# Designing a nanobody against a TfoX N-terminal domain

The target is the TfoX N-terminal domain-containing protein from Cellulomonas.

Target sequence: MVDEVLVGRVRELVGARVPVEERRMFGGVAFLVGGHMAVGVSGKQGGLMVRVPPEETPSLLAEPGTRPFEMRGRGLAGWLLVEPGAVADDDELDRWVDAGVAHARSLPPKE

Starting nanobody, numbered sequentially along the chain: QVQLVESGGGLVQPGRSLRLSCAASGYIFDDDVMAWYRQAPGKQRELVASILLPVFTKYADSVKGRFTISRDNGKNTVYLQMNSLKPEDTAVYYCNVIDRDYWGQGTQVTVSS

Here is the predicted structure of the unmutated complex.
Amino acid sequence: MVDEVLVGRVRELVGARVPVEERRMFGGVAFLVGGHMAVGVSGKQGGLMVRVPPEETPSLLAEPGTRPFEMRGRGLAGWLLVEPGAVADDDELDRWVDAGVAHARSLPPKE
Amino acid sequence: QVQLVESGGGLVQPGRSLRLSCAASGYIFDDDVMAWYRQAPGKQRELVASILLPVFTKYADSVKGRFTISRDNGKNTVYLQMNSLKPEDTAVYYCNVIDRDYWGQGTQVTVSS
Repeated sequence: MVDEVLVGRVRELVGARVPVEERRMFGGVAFLVGGHMAVGVSGKQGGLMVRVPPEETPSLLAEPGTRPFEMRGRGLAGWLLVEPGAVADDDELDRWVDAGVAHARSLPPKE
Repeated sequence: QVQLVESGGGLVQPGRSLRLSCAASGYIFDDDVMAWYRQAPGKQRELVASILLPVFTKYADSVKGRFTISRDNGKNTVYLQMNSLKPEDTAVYYCNVIDRDYWGQGTQVTVSS
């Protein structure tokens, strides 16, 4: 189901940077920073979900191992899936986690 | 301020379907966790379903396979599709923004012969 090894790797990376809330739901595990989802591990699709600025989504989709996070066959701007192979290397996982955390921290606080 | 207004409840026979809607006014973040709760007379309020983005959902065991939560962020609306309704689904259904403590006033669902 969900890749618990990847979840553990992400947990360590996010937790080393900022206070994090881990929320386990049907379909995967979401990591929230300041109340905003920064990254997630998808059980159904596999790989890492990363929150990015919506305007940067098209250029980031040009990177190898990325694809749009789809809802009803349509890509959702501001979200990417990064395939498991593309985050097998710890430096690549760290880069993507850092991007998601940085974007989540840039958003207005939730009340 | 956020206000939530539920609609779509009613009286139906067992085995039938209803679709609840929850319209939000005010600002809702795309990553707010939206939820449906229900409360039957004399019982505690219980979580029915929650959603964070379309891929992350959670359901009470008693409704899995019968109920589907969905969300249209463009309309600030959350839905609960309730199929194969049973008398034990009878309750007031409430919409909620988890972690921000916004609640609607509820909509009554009654499943009876």

All structures and outcomes here are computed by a model, not measured, and real binding may differ.

1. What does P54K do in the binder's CDR2? The model finds the variant far less likely to bind than the starting design, our first reference. P54 rests against target M71, and the variant has no reliable pose. A charged lysine may suit that greasy neighbour poorly.

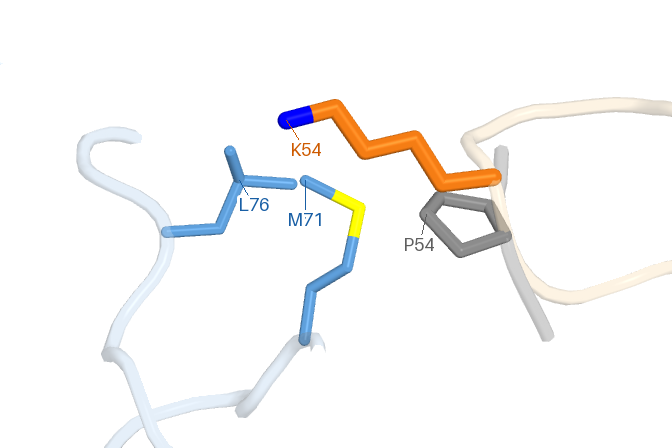
P54K overlaid on the reference pose near target M71 and L76, with the old side chain gray, the new one orange and target residues blue. The close-ups each come from a single predicted structure, whose polar contacts are dashed; the text counts only contacts that most of the models share.

2. How does V33A+I51V+L53Y fare? Binding is less likely, by the model. In the reference, V33 of CDR1 meets target R23, while in CDR2, I51 grazes target M25 and L53 lies against target M37 and W79. Tyrosine may crowd that patch, but the uncertain pose cannot show which mutation matters.

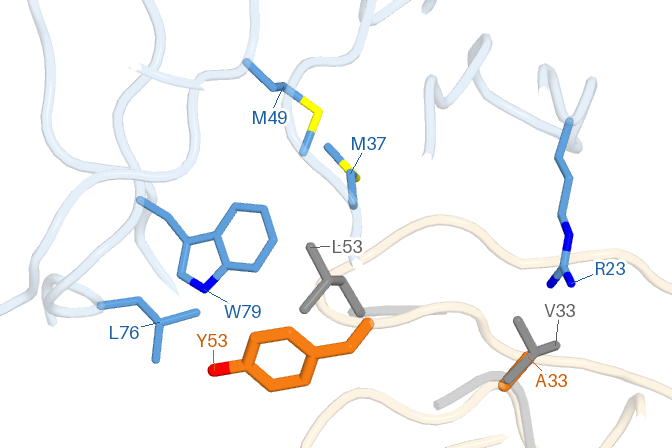
L53Y and V33A with target R23, M37 and W79.

3. What about V33Y+S50T+T57V? This variant is predicted to be less likely to bind. In the reference, V33 contacts target R23, S50 brushes target M25, and T57 makes a backbone hydrogen bond with target F26. With no dependable new pose, the cause stays open.

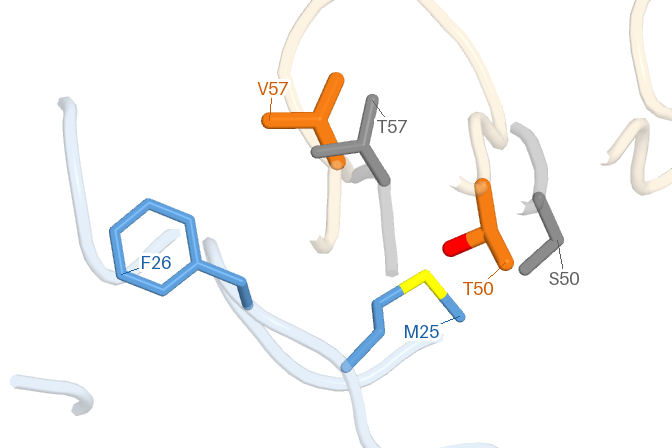
T57V and S50T beside target M25 and F26.

4. What follows from F29Y+D99N? The modelled chance of binding is about unchanged, and the reference stays. Tyrosine keeps the phenylalanine's contacts with target H36 and K110. In CDR3, N99 gives up the salt bridge to target R23 but also removes a negative charge near target E21, so the effects may cancel.

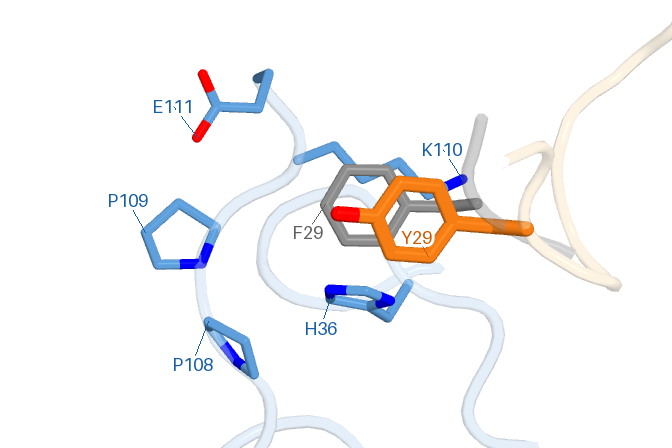
F29Y among target H36, P108 and K110.

5. How does the model judge L52F? It is about as likely to bind as the reference, and is not kept. The ring retains leucine's contacts with target M25 and M37 and adds F26. However, the pose shifts and binder F29 leaves target H36 and K110, perhaps offsetting the gain.

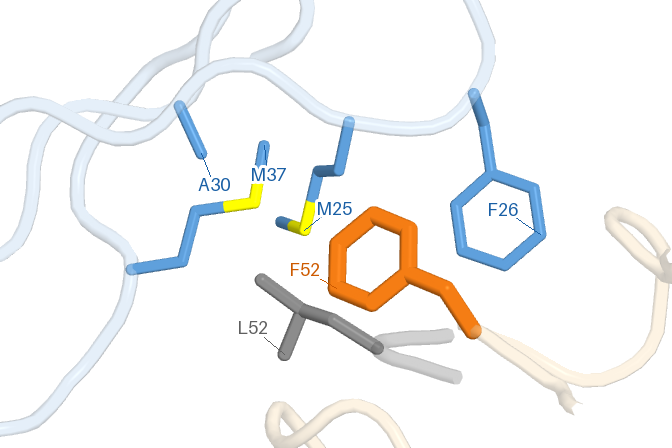
L52F with target M25, F26 and M37.

6. What happens with D31E+F56Q? The model makes binding far less likely and settles on no clear pose. In the reference, D31 forms salt bridges with target R51 and K110, and F56 covers a nonpolar patch including target M25, A30, M37 and M49. A longer acid could misplace the charge, and glutamine could cover the patch poorly.

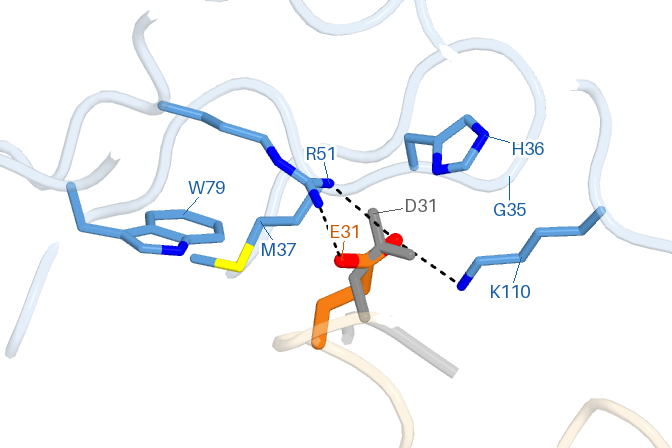
D31E near target H36, R51 and K110.

7. And D31V+F56H at the same positions? This pair is far less likely to bind, by the model, and its placement is uncertain. Valine cannot form D31's salt bridges, and histidine is smaller and more polar than F56. Either could explain the drop.

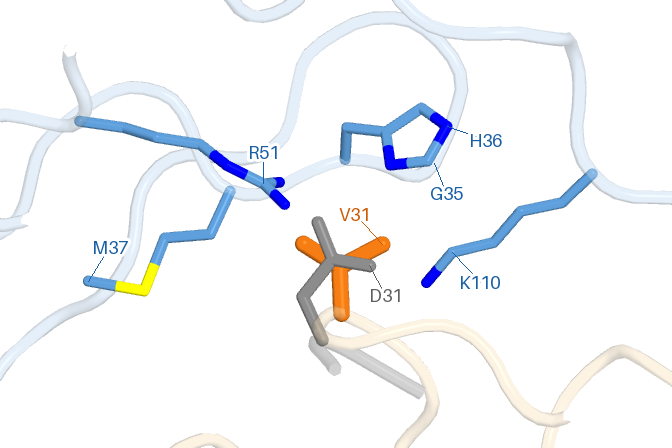
D31V overlaid on the reference pose near target H36, R51 and K110.

8. Where does D32S+V33I+K58R lead? The predicted likelihood of binding falls. Serine cannot keep D32's salt bridge to target K110, while the other mutations enlarge side chains beside target R23 and M25. The lost charge is a plausible cause, though no trustworthy pose confirms it.

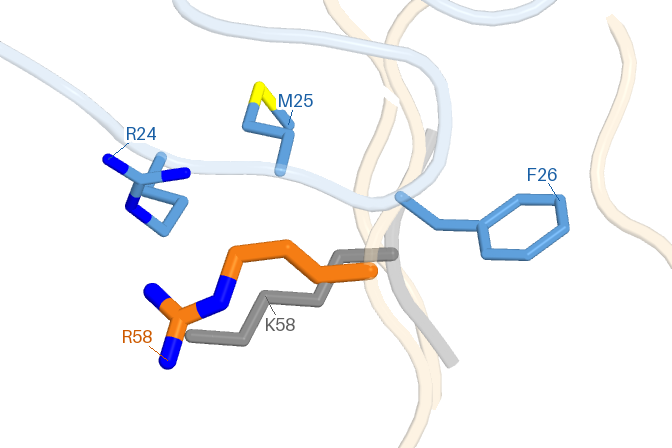
K58R beside target R24, M25 and F26.

9. What comes of F56S+D99T? Binding becomes far less likely in the model, with no firm pose. Serine is too small to cover F56's nonpolar patch, and threonine cannot form D99's salt bridge to target R23. Round 4 tolerated losing that bridge, so the missing ring is the stronger suspect.

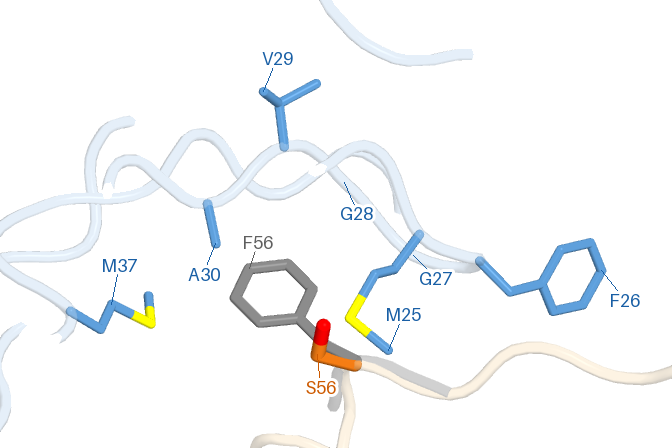
F56S overlaid on the reference pose near target M25, A30 and M37.

10. What does F29W+P54I bring? By the model it is far more likely to bind, and it becomes the reference. The larger ring keeps target H36 and K110 and also reaches L107 and P108, while I54, like proline, touches target M71. Binder D30 gains a hydrogen bond to target W79 as D31 loses one to target H36. Broader nonpolar contact probably helps, but this round cannot divide the credit.

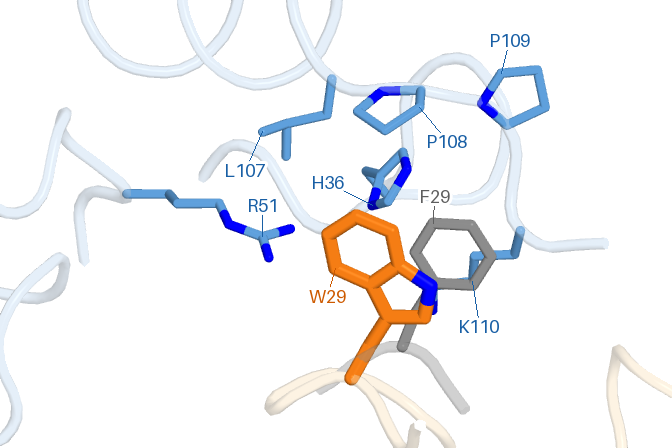
F29W among target H36, L107, P108 and K110.

11. How does L52W compare? It raises the predicted likelihood of binding and is carried forward. Leucine touches target M25 and M37, and tryptophan extends this to F26, A30 and M49. Binder V33 and F56 also meet target F26, and I54 moves from target M71 to L76. Tryptophan seems to fill a hollow that the phenylalanine of round 5 only partly occupies.

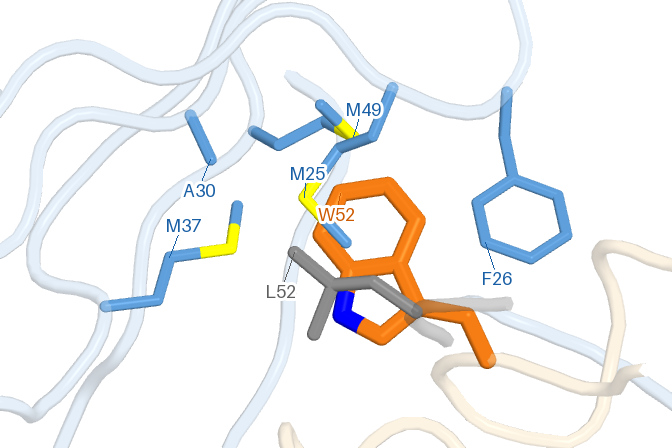
L52W with target M25, F26, A30, M37 and M49.

12. What is the effect of D30P+L53T+V55Q? The variant is far less likely to bind, the model says. Proline loses D30's hold on target L76 and W79, and T53 keeps target W79 but loses M37 and F69. Q55 trades valine's contacts with target F69 and M71 for a hydrogen bond to the backbone of target E70. That bond apparently cannot repay the lost packing.

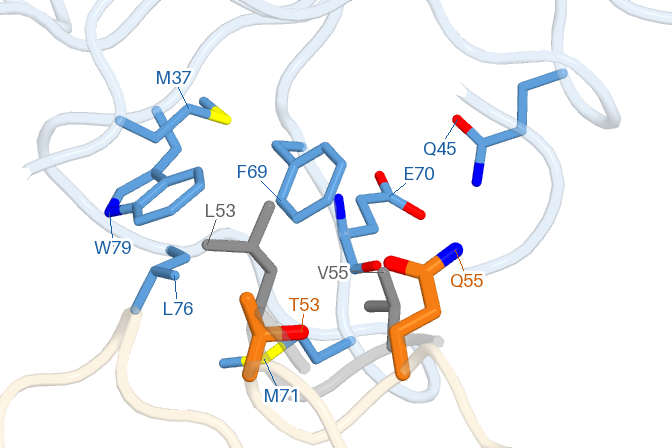
L53T and V55Q near target M37, F69, E70 and W79.

13. What does the model make of Y27I+T57G+I98E? It rates the variant more likely to bind, so this becomes the reference. Binder positions 27 and 98 make no lasting target contact before or after, and position 57 only skims target F26 in both. Binder Y102 newly meets target E111, but the contacts do not really explain the gain.

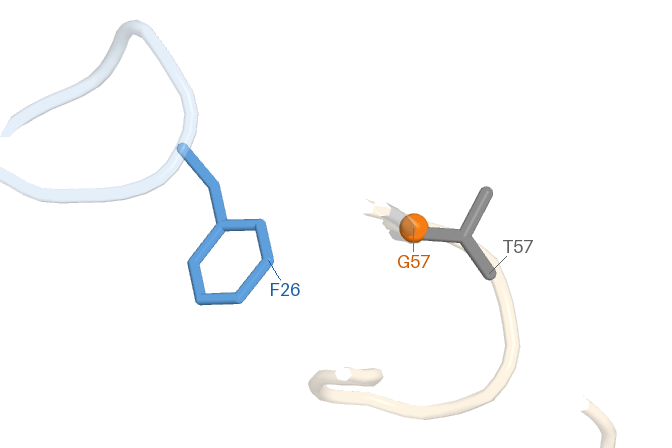
T57G beside target F26.

14. What does W29F do on its own? It lowers the modelled chance of binding. Phenylalanine still meets target H36, P108 and K110 but falls short of L107. This isolates position 29 and suggests that tryptophan's extra reach contributes to the gain in round 10.

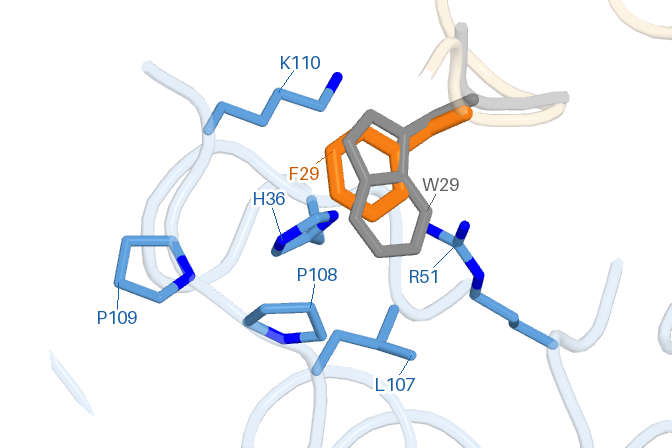
W29F among target H36, L107, P108 and K110.

15. How about W29T+W52L? The model considers binding far less likely. T29 leaves target H36, L107 and P108 and hardly reaches K110, while L52 keeps target M25 and M37 but loses F26, A30 and M49. The pose shifts, and the hydrogen bonds regained by binder D31 seem a poor exchange for the large rings.

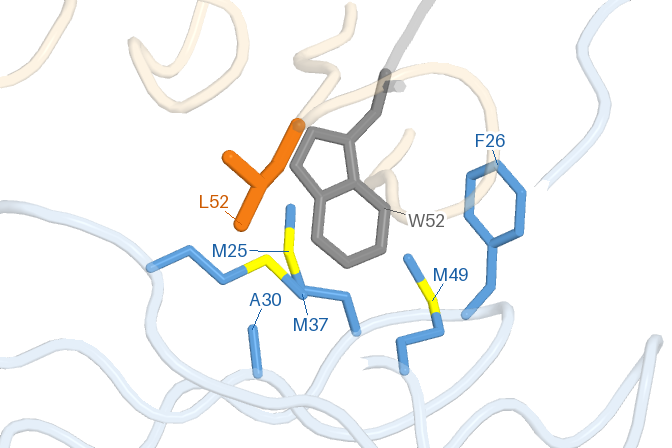
W52L with target M25, F26, A30, M37 and M49.

16. What results from D32N+L53E+F56L? Predicted binding is far less likely. N32 loses the salt bridge to target K110, and E53 leaves target M37, F69 and W79 for L76. F56 lies against target F26, Q45, M49 and F69 in this reference, whereas leucine only brushes F26 and M71. New salt bridges elsewhere appear not to compensate.

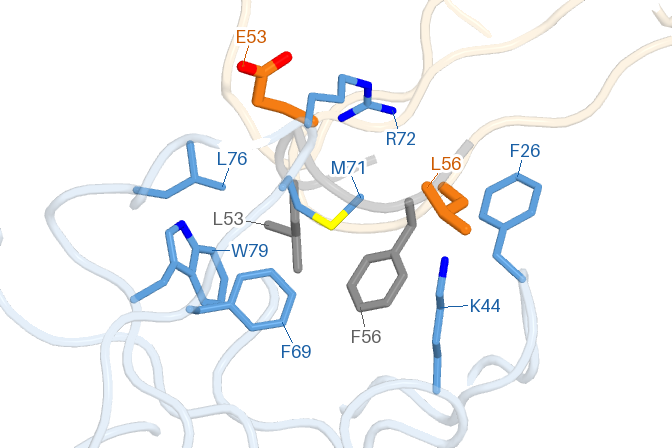
F56L and L53E near target F26, F69, L76 and W79.

17. Where does W29F+W52F+G57T leave the design? It is less likely to bind, by the model. F29 misses target L107, F52 misses target A30 and M49, and T57, like glycine, skims target F26. W29F alone gives a comparable drop in round 14, so the cost of the other mutations is unclear.

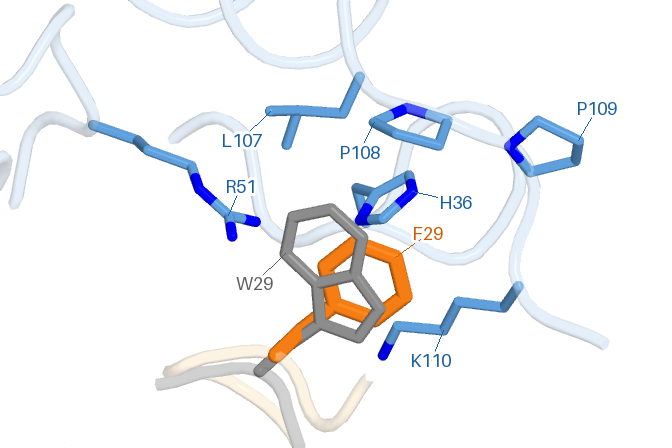
W29F near target H36, L107, P108 and K110.

18. What changes with D32G+F56E+G57N? The model judges this variant far less likely to bind. G32 loses the salt bridge to target K110, and N57 loses glycine's faint touch on target F26. E56 abandons the ring's patch for a salt bridge with target K44. The pose shifts, and the new charge pair seems a poor substitute for nonpolar packing.

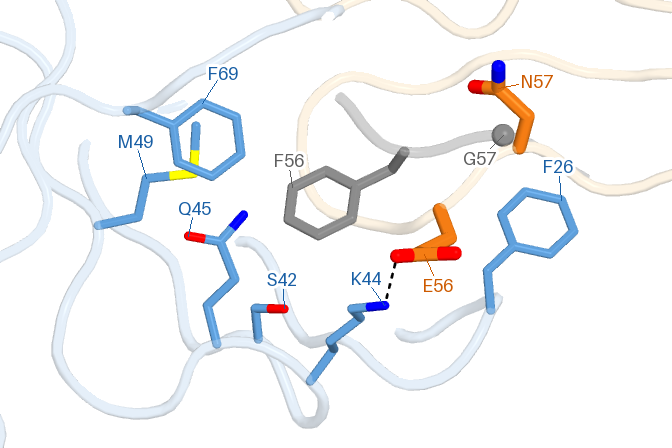
F56E and G57N near target F26, K44, M49 and F69.

The best design is the reference from round 13, carrying Y27I+F29W+L52W+P54I+T57G+I98E. It has a confidently modelled interface and is predicted to be far more likely to bind than the starting nanobody.

Final sequence: QVQLVESGGGLVQPGRSLRLSCAASGIIWDDDVMAWYRQAPGKQRELVASIWLIVFGKYADSVKGRFTISRDNGKNTVYLQMNSLKPEDTAVYYCNVEDRDYWGQGTQVTVSS

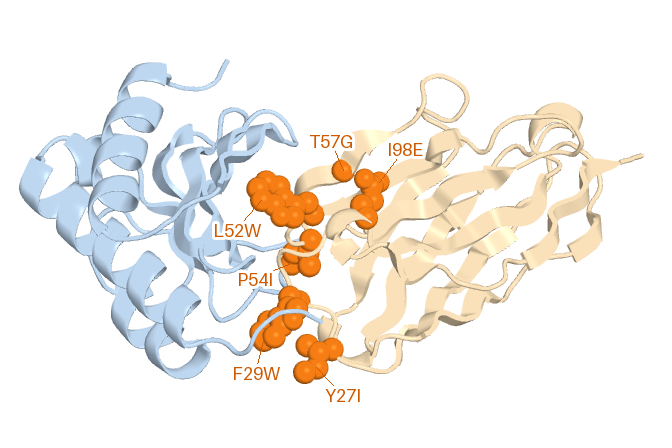
The final complex, with the target pale blue, the binder pale orange and side chains that differ from the start as orange spheres.

What does this target want from a binder? Most clearly, the predictions favor tryptophan at binder positions 29 and 52, each supported by a single mutation. W29 spans target H36, L107, P108 and K110, and W52 covers target M25, F26, A30, M37 and M49. They also favor a nonpolar CDR2, with L53, I54, V55 and F56 spread over a surface that includes target F26, M37, F69, M71, L76 and W79.

In CDR1, the predictions favor keeping the aspartates: D30 against target W79, D31 paired with target R51 and K110, and D32 with target K110. Their support, like that for L53, V55 and F56, comes only from combined mutations. The salt bridge from binder D99 to target R23 looks more dispensable.

The model disfavors smaller side chains at positions 29 and 52, lysine at 54, and trading CDR2's nonpolar contacts for polar ones. Every variant that replaces F56 is far less likely to bind in these predictions, even when a new salt bridge forms.